# An antibody Fv against a Burkholderiaceae plasmid stabilization protein

A histidine on one of the target's loops, flanked by light-chain side chains, is the landmark of this site. The target is a plasmid stabilization protein from Burkholderiaceae, and the binder is an antibody Fv. All structures and binding effects described here come from computation rather than experiment.

Target sequence: MDLKFLHEALDRLETDAGFDHDLPQAVVRAYRKRLAVFRSATSRHDLLASRSLGMTCQAGGGRCRASLIDNFALVFEIVDDDSLVTVVSINSVESEMSI

Starting design: VH: EVQLQESGPSLVKPSQTLSLTCSVTGDSVRKLVLSWIRKFPGNKLEYMGYILKSGSTVYHPSLKSRISITRDTSKNQYYLQLNSVTTEDTATYYCASDDKQVWGAGTTVTVSS VL: DIVLTQSPATLSVTPGDSVSLSCRASQSVYKFLHWYQQKSHESPRLLIKYASTLESGIPSRFSGSGSGTDFTLSINSVETEDFGMYFCQQILGELPTFGGGTKLEIK

Numbering is sequential along each chain and follows no antibody scheme. Binder residues are marked VH or VL, and all others belong to the target. At the start, VL faces target H7 to A9 and the H21 to P24 loop, while VH CDR-H2 lies against the strands bearing R63, E77 and V88. Each variant is built on the current lead, the best design so far, and compared with it.

## 1. VL L92→K

Introduced into the starting design, VL L92→K produces a predicted loss in binding. The CDR-L3 leucine only grazes target S89, I90 and N91. With lysine, the complex cannot be modelled reliably, so there are no new contacts to explain the loss. The change is set aside.

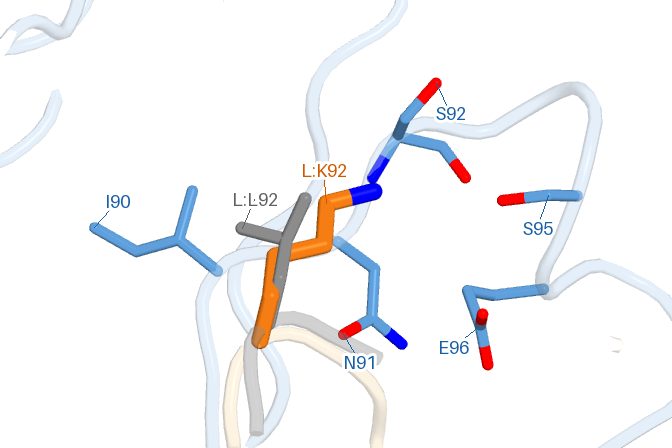
VL L92→K near target I90, N91 and S92, with the old side chain in gray, the new one in orange and target residues in blue. Each close-up shows one of several predicted models, with close polar atoms joined by dashes; the text counts only contacts that most of the models share.

## 2. VL Y30→W

With VL Y30→W in place, predicted binding falls. The CDR-L1 tyrosine rests on a hydrophobic patch formed by target L23, P24 and F72. Tryptophan's larger ring may fit this patch poorly, although the variant's placement is too uncertain to tell. Tyrosine stays.

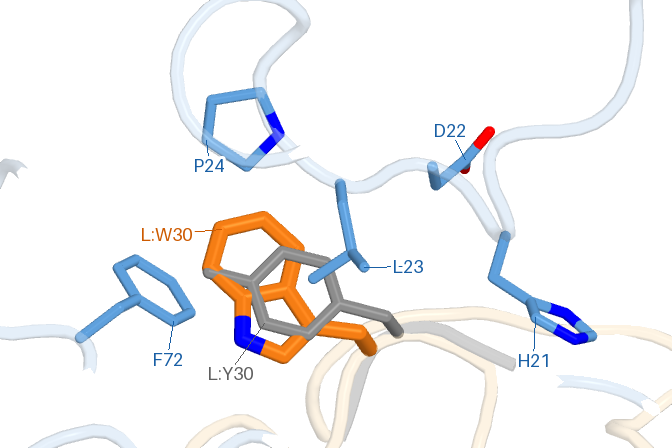
VL Y30→W beside target L23, P24 and F72.

## 3. VL Y50→F

VL Y50→F is expected to weaken binding. This CDR-L2 tyrosine lies against target H7, E8, A9 and H21 and hydrogen-bonds to the E8 backbone. Phenylalanine keeps the ring without the hydroxyl, perhaps leaving a wholly nonpolar group against polar backbone. No dependable model emerges to check this, and the lead is unchanged.

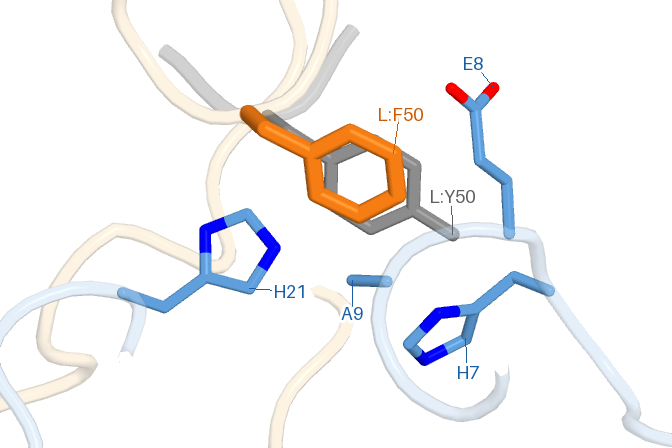
VL Y50→F among target H7, E8, A9 and H21.

## 4. VL Q27→K and VL K31→H

Introduced together, VL Q27→K and VL K31→H produce a predicted loss in binding. Both sit in CDR-L1. VL Q27 merely brushes target S92, whereas VL K31 leans on H21 and D22 and shares a backbone-to-backbone hydrogen bond with H21. The variant has no clear binding position, and neither change can be blamed separately. Both are dropped.

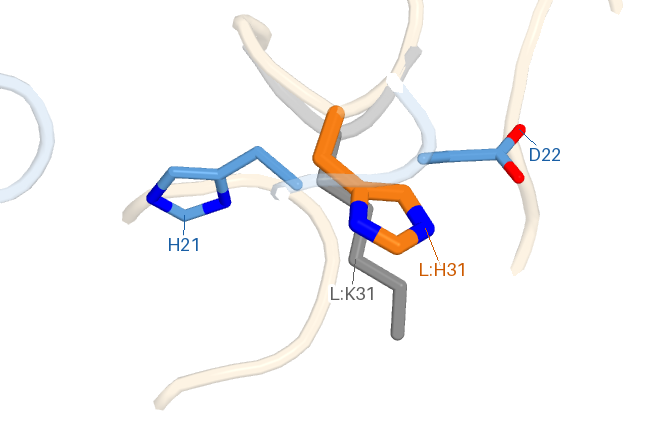
VL K31→H next to target H21 and D22.

## 5. VL K31→Y

With VL K31→Y in place, modelled binding falls. Again the Fv cannot be placed with confidence. Both ring replacements at this position appear in weaker designs, which suggests that a flexible, positive side chain suits the spot beside target H21 and the acidic D22. Lysine is retained.

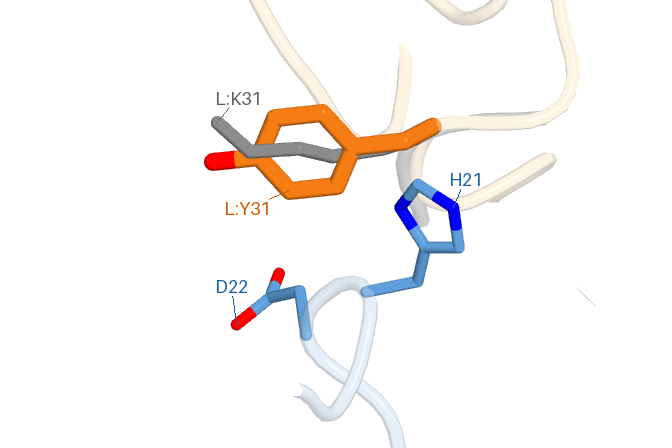
VL K31→Y next to target H21 and D22.

## 6. VH S56→Q

VH S56→Q is expected to weaken binding. The CDR-H2 serine hydrogen-bonds to the backbone of target R63, an arrangement that brings the chains close together. Glutamine may need more room than is available, but its own contacts remain unresolved. The lead keeps serine.

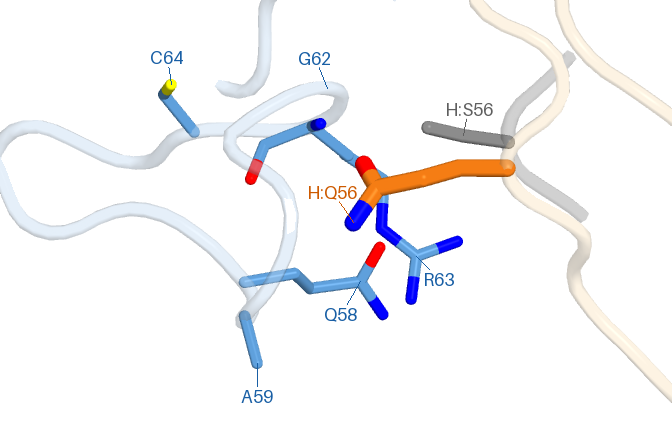
VH S56→Q, laid onto the earlier design's pose, near target Q58, G62 and R63.

## 7. VH T57→I

Introduced into the current lead, VH T57→I produces a computed loss in binding. This CDR-H2 threonine bonds to target R63 through its own backbone, which isoleucine could also do in principle. The variant gives no trustworthy arrangement, so the contacts leave the result unexplained. It is not kept.

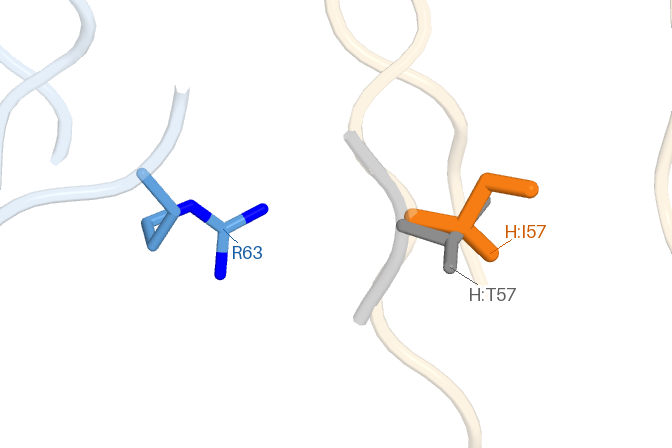
VH T57→I beside target R63.

## 8. VH K53→L

With VH K53→L in place, predicted binding rises sharply. The CDR-H2 lysine offers only a backbone hydrogen bond to target E77. Leucine preserves it and also settles against target K4. Elsewhere, VH D99 gains a salt bridge to K4 and VL Y50 a hydrogen bond to the A9 backbone, while VH T57 loses its bond to R63.

A likely explanation is that the original lysine puts a positive charge too near target K4. Leucine would remove that repulsion and cover the hydrocarbon stem of K4, leaving its charged tip available to the aspartate. This variant becomes the current lead.

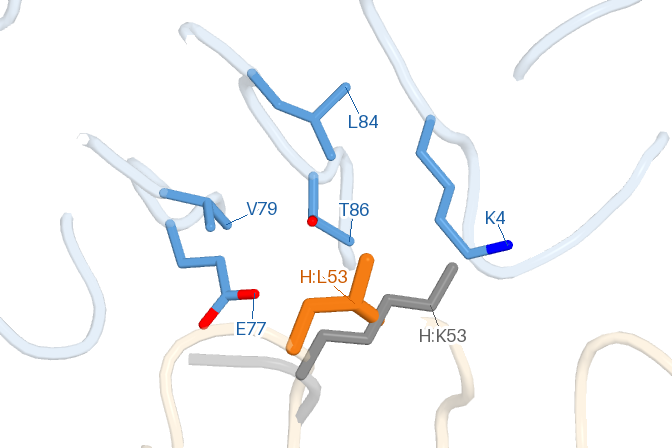
VH K53→L near target K4, E77, V79, L84 and T86.

## 9. VL G93→N

VL G93→N is expected to improve binding. The CDR-L3 glycine makes only glancing contact with target S89 and N91. Asparagine sits against N91 and hydrogen-bonds to the S92 backbone, and the bond from VH T57 to R63 returns. A small amide plausibly suits this polar strand by adding contact where glycine has no side chain to offer. The change is carried forward.

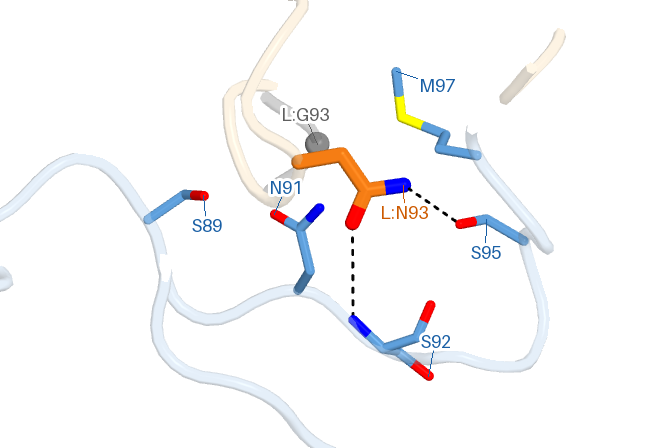
VL G93→N alongside target S89, N91 and S92.

## 10. VL L95→Y

Introduced into the current lead, VL L95→Y produces essentially no net change in predicted binding. Neither leucine nor tyrosine touches the target consistently from this CDR-L3 position, so the ring seems to have nothing to act on. Leucine stays.

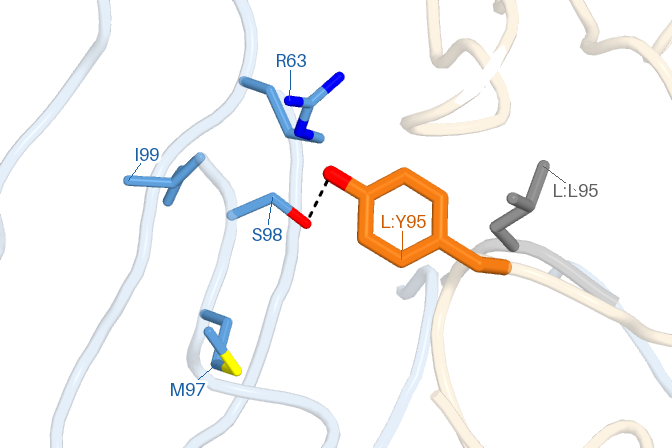
VL L95→Y with target R63, M97, S98 and I99.

## 11. VL F32→L and VL K49→R

With VL F32→L and VL K49→R in place, modelled binding falls. In CDR-L1, phenylalanine spans target H7, H21 and L23, while leucine reaches only H21. At framework position VL 49, arginine keeps the lysine's salt bridge to E8.

Nearby, VL Y30 gains contact with D22, VL K31 pairs backbones with H21, and VL Y50 moves its hydrogen bond from the backbone of E8 to the side chain. VL N93 loses its bond to S92. Reduced aromatic packing is a plausible cause, but the changes are not tested apart. Neither is kept.

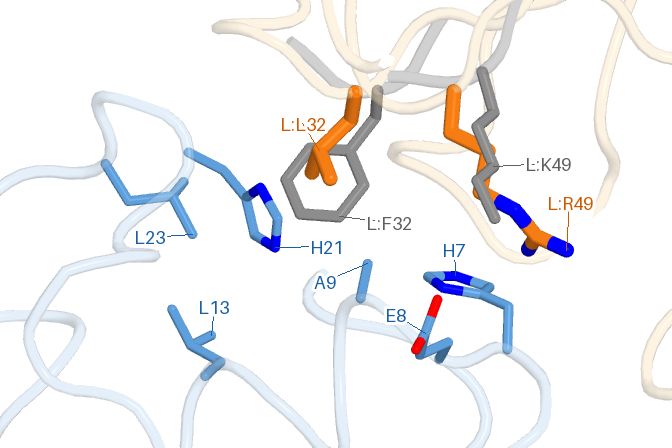
VL F32→L and VL K49→R near target H7, E8, H21 and L23.

## 12. VH K31→Q and VH S56→T

VH K31→Q and VH S56→T together are expected to weaken binding severely. In CDR-H1, glutamine gains a backbone hydrogen bond to target K4, which lysine hardly reaches. In CDR-H2, serine's contact with G62 gives way to a threonine hydrogen bond with E77.

However, VH L53 and VH T57 lose their backbone bonds to E77 and R63, and VH R30 switches its salt bridge from D82 to D80. The new bonds appear to come at the cost of how CDR-H2 is seated. Crowding at VH 56 would fit the earlier glutamine result there, though either change could be responsible. The pair is discarded.

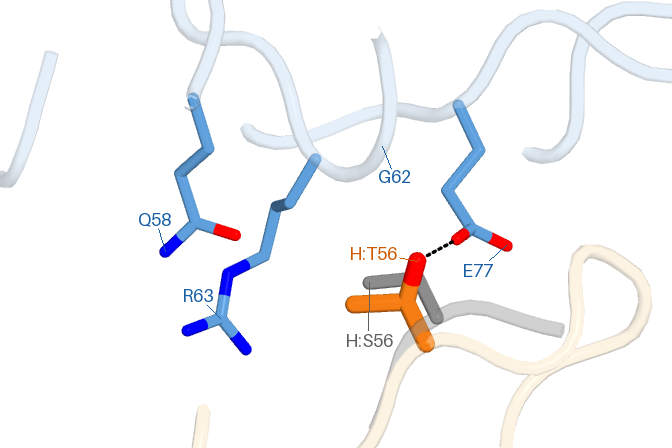
VH S56→T near target Q58, G62, R63 and E77.

## 13. VH D99→E and VL L92→K

Introduced into the current lead, VH D99→E and VL L92→K produce a predicted gain in binding. The longer acid in CDR-H3 maintains the salt bridge to target K4. In CDR-L3, lysine replaces leucine's faint contacts with hydrogen bonds to the I90 backbone and to S92. VL K31 also gains a backbone hydrogen bond to H21.

The same lysine fares worse in variant 1, so its value may depend on the neighboring VL N93 or on the VH changes. The gain cannot be assigned to either change alone, and both enter the current lead.

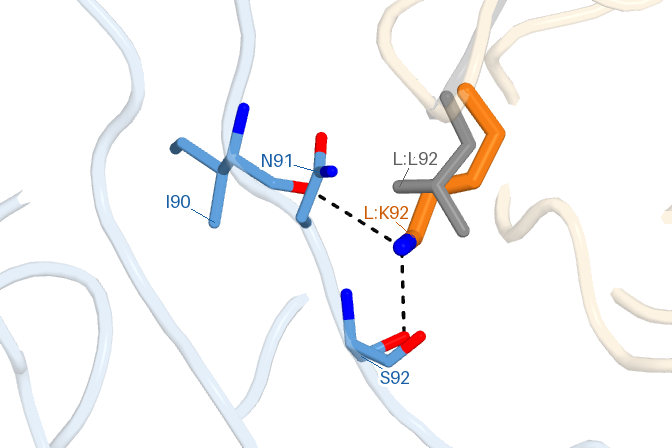
VL L92→K beside target I90, N91 and S92.

## 14. VL Y50→W and VL E94→D

With VL Y50→W and VL E94→D in place, computed binding falls. Tryptophan covers the same target residues as tyrosine but lacks its hydrogen bonds to the E8 and A9 backbone. In CDR-L3, glutamate forms salt bridges with R63 and R65, touches V75 and hydrogen-bonds to N91. Aspartate retains only the R63 bridge, probably because it is shorter.

VL Q27 picks up bonds to the backbone of target E94 and S95, but VH S56, VH T57 and VL N93 lose contacts with G62, R63 and N91, respectively. Either change could account for the decline, and neither is carried forward.

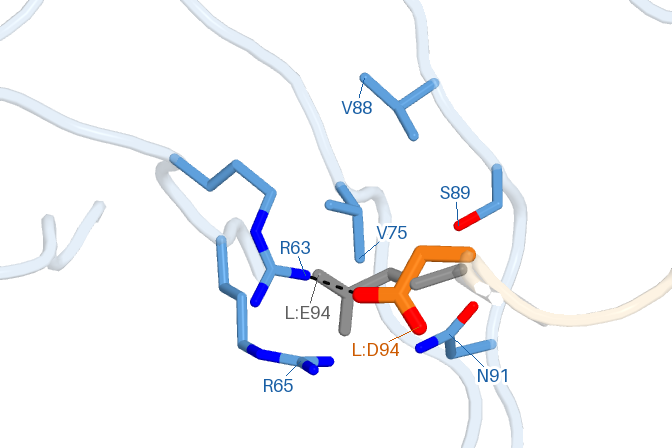
VL E94→D near target R63, R65, V75 and N91.

## 15. VH K100→N

VH K100→N is expected to leave binding about as it is. This CDR-H3 position makes no lasting contact with the target as either lysine or asparagine, which probably explains why removing the charge matters little. The lead is unchanged.

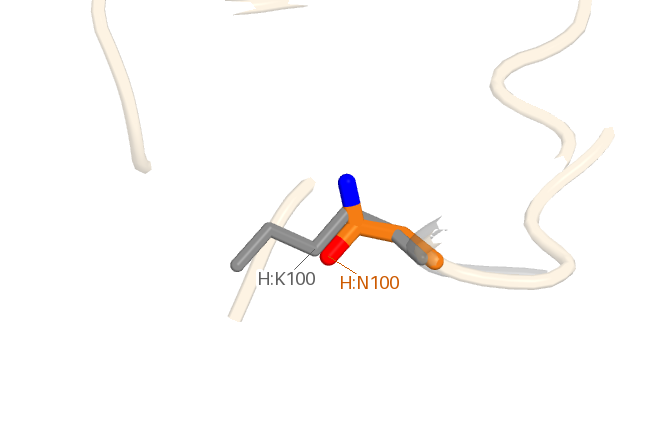
VH K100→N, with no target residue close enough to be drawn.

## 16. VL Q27→A and VL Y50→T

Introduced together, VL Q27→A and VL Y50→T produce little net change in predicted binding. Alanine gives up glutamine's fleeting contacts with target S92, E94 and S95. Threonine still touches A9 and H21 but loses tyrosine's packing on H7 and E8 and its hydrogen bonds.

Other contacts may compensate: VL F32 reaches A9, and VH K31 gains a backbone bond to K4. VL K31 rearranges its bond to H21, and VH S56 leaves G62. Tyrosine at VL 50 thus seems replaceable in this setting, but the pair is not adopted.

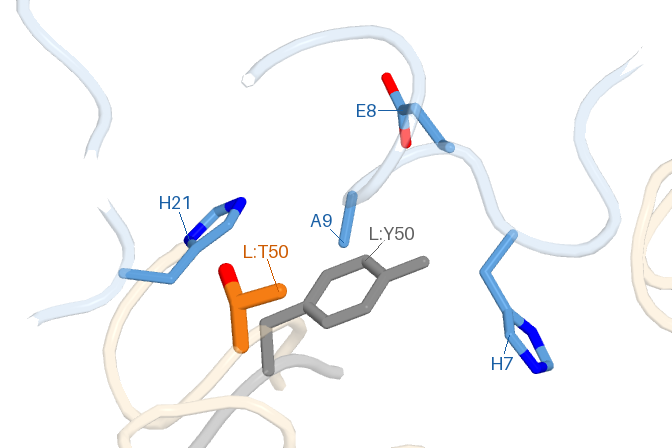
VL Y50→T among target H7, E8, A9 and H21.

## The final design and what the target favors

The best design overall is variant 13, which carries VH K53→L, VH D99→E, VL L92→K and VL G93→N. It is predicted to bind far better than the starting design, and its interface is modelled with confidence.

Final design: VH: EVQLQESGPSLVKPSQTLSLTCSVTGDSVRKLVLSWIRKFPGNKLEYMGYILLSGSTVYHPSLKSRISITRDTSKNQYYLQLNSVTTEDTATYYCASDEKQVWGAGTTVTVSS VL: DIVLTQSPATLSVTPGDSVSLSCRASQSVYKFLHWYQQKSHESPRLLIKYASTLESGIPSRFSGSGSGTDFTLSINSVETEDFGMYFCQQIKNELPTFGGGTKLEIK

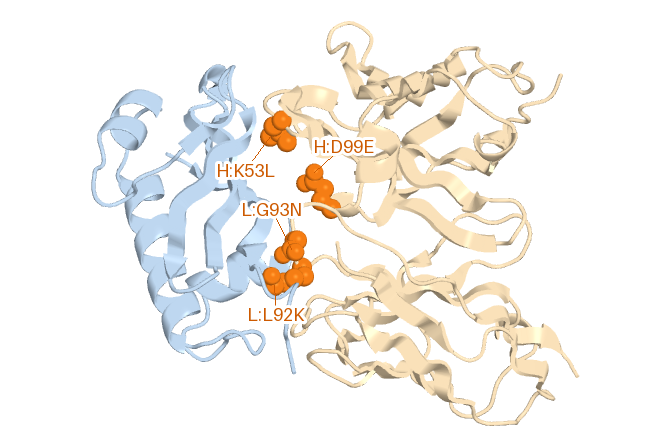
The whole final complex, with the target in pale blue, the binder in pale orange and side chains that differ from the start as orange spheres.

On the VH side, the predictions favor leucine at VH 53 and an acid at VH 99, both meeting target K4. They also favor a closely seated CDR-H2, with VH L52 against V88, backbone bonds to E77 and R63, a small serine at VH 56 and threonine at VH 57.

Around target H21, they favor aromatic VL Y30 and VL F32, flexible VL K31, and a positive residue at VL 49 for E8. Tyrosine serves well at VL 50, although a threonine variant keeps pace. In CDR-L3, they favor a glutamate at VL 94 long enough to reach both R63 and R65, and asparagine at VL 93 against N91. Lysine at VL 92 is supported only alongside the other retained changes.

The predictions argue against lysine at VH 53, larger side chains at VH 56, tryptophan at VL 30, rings at VL 31, and phenylalanine or tryptophan at VL 50, though some of this evidence comes from paired changes or uncertain models. The changes at VL 95 and VH 100, which make no stable contact with the target, offer no predicted benefit.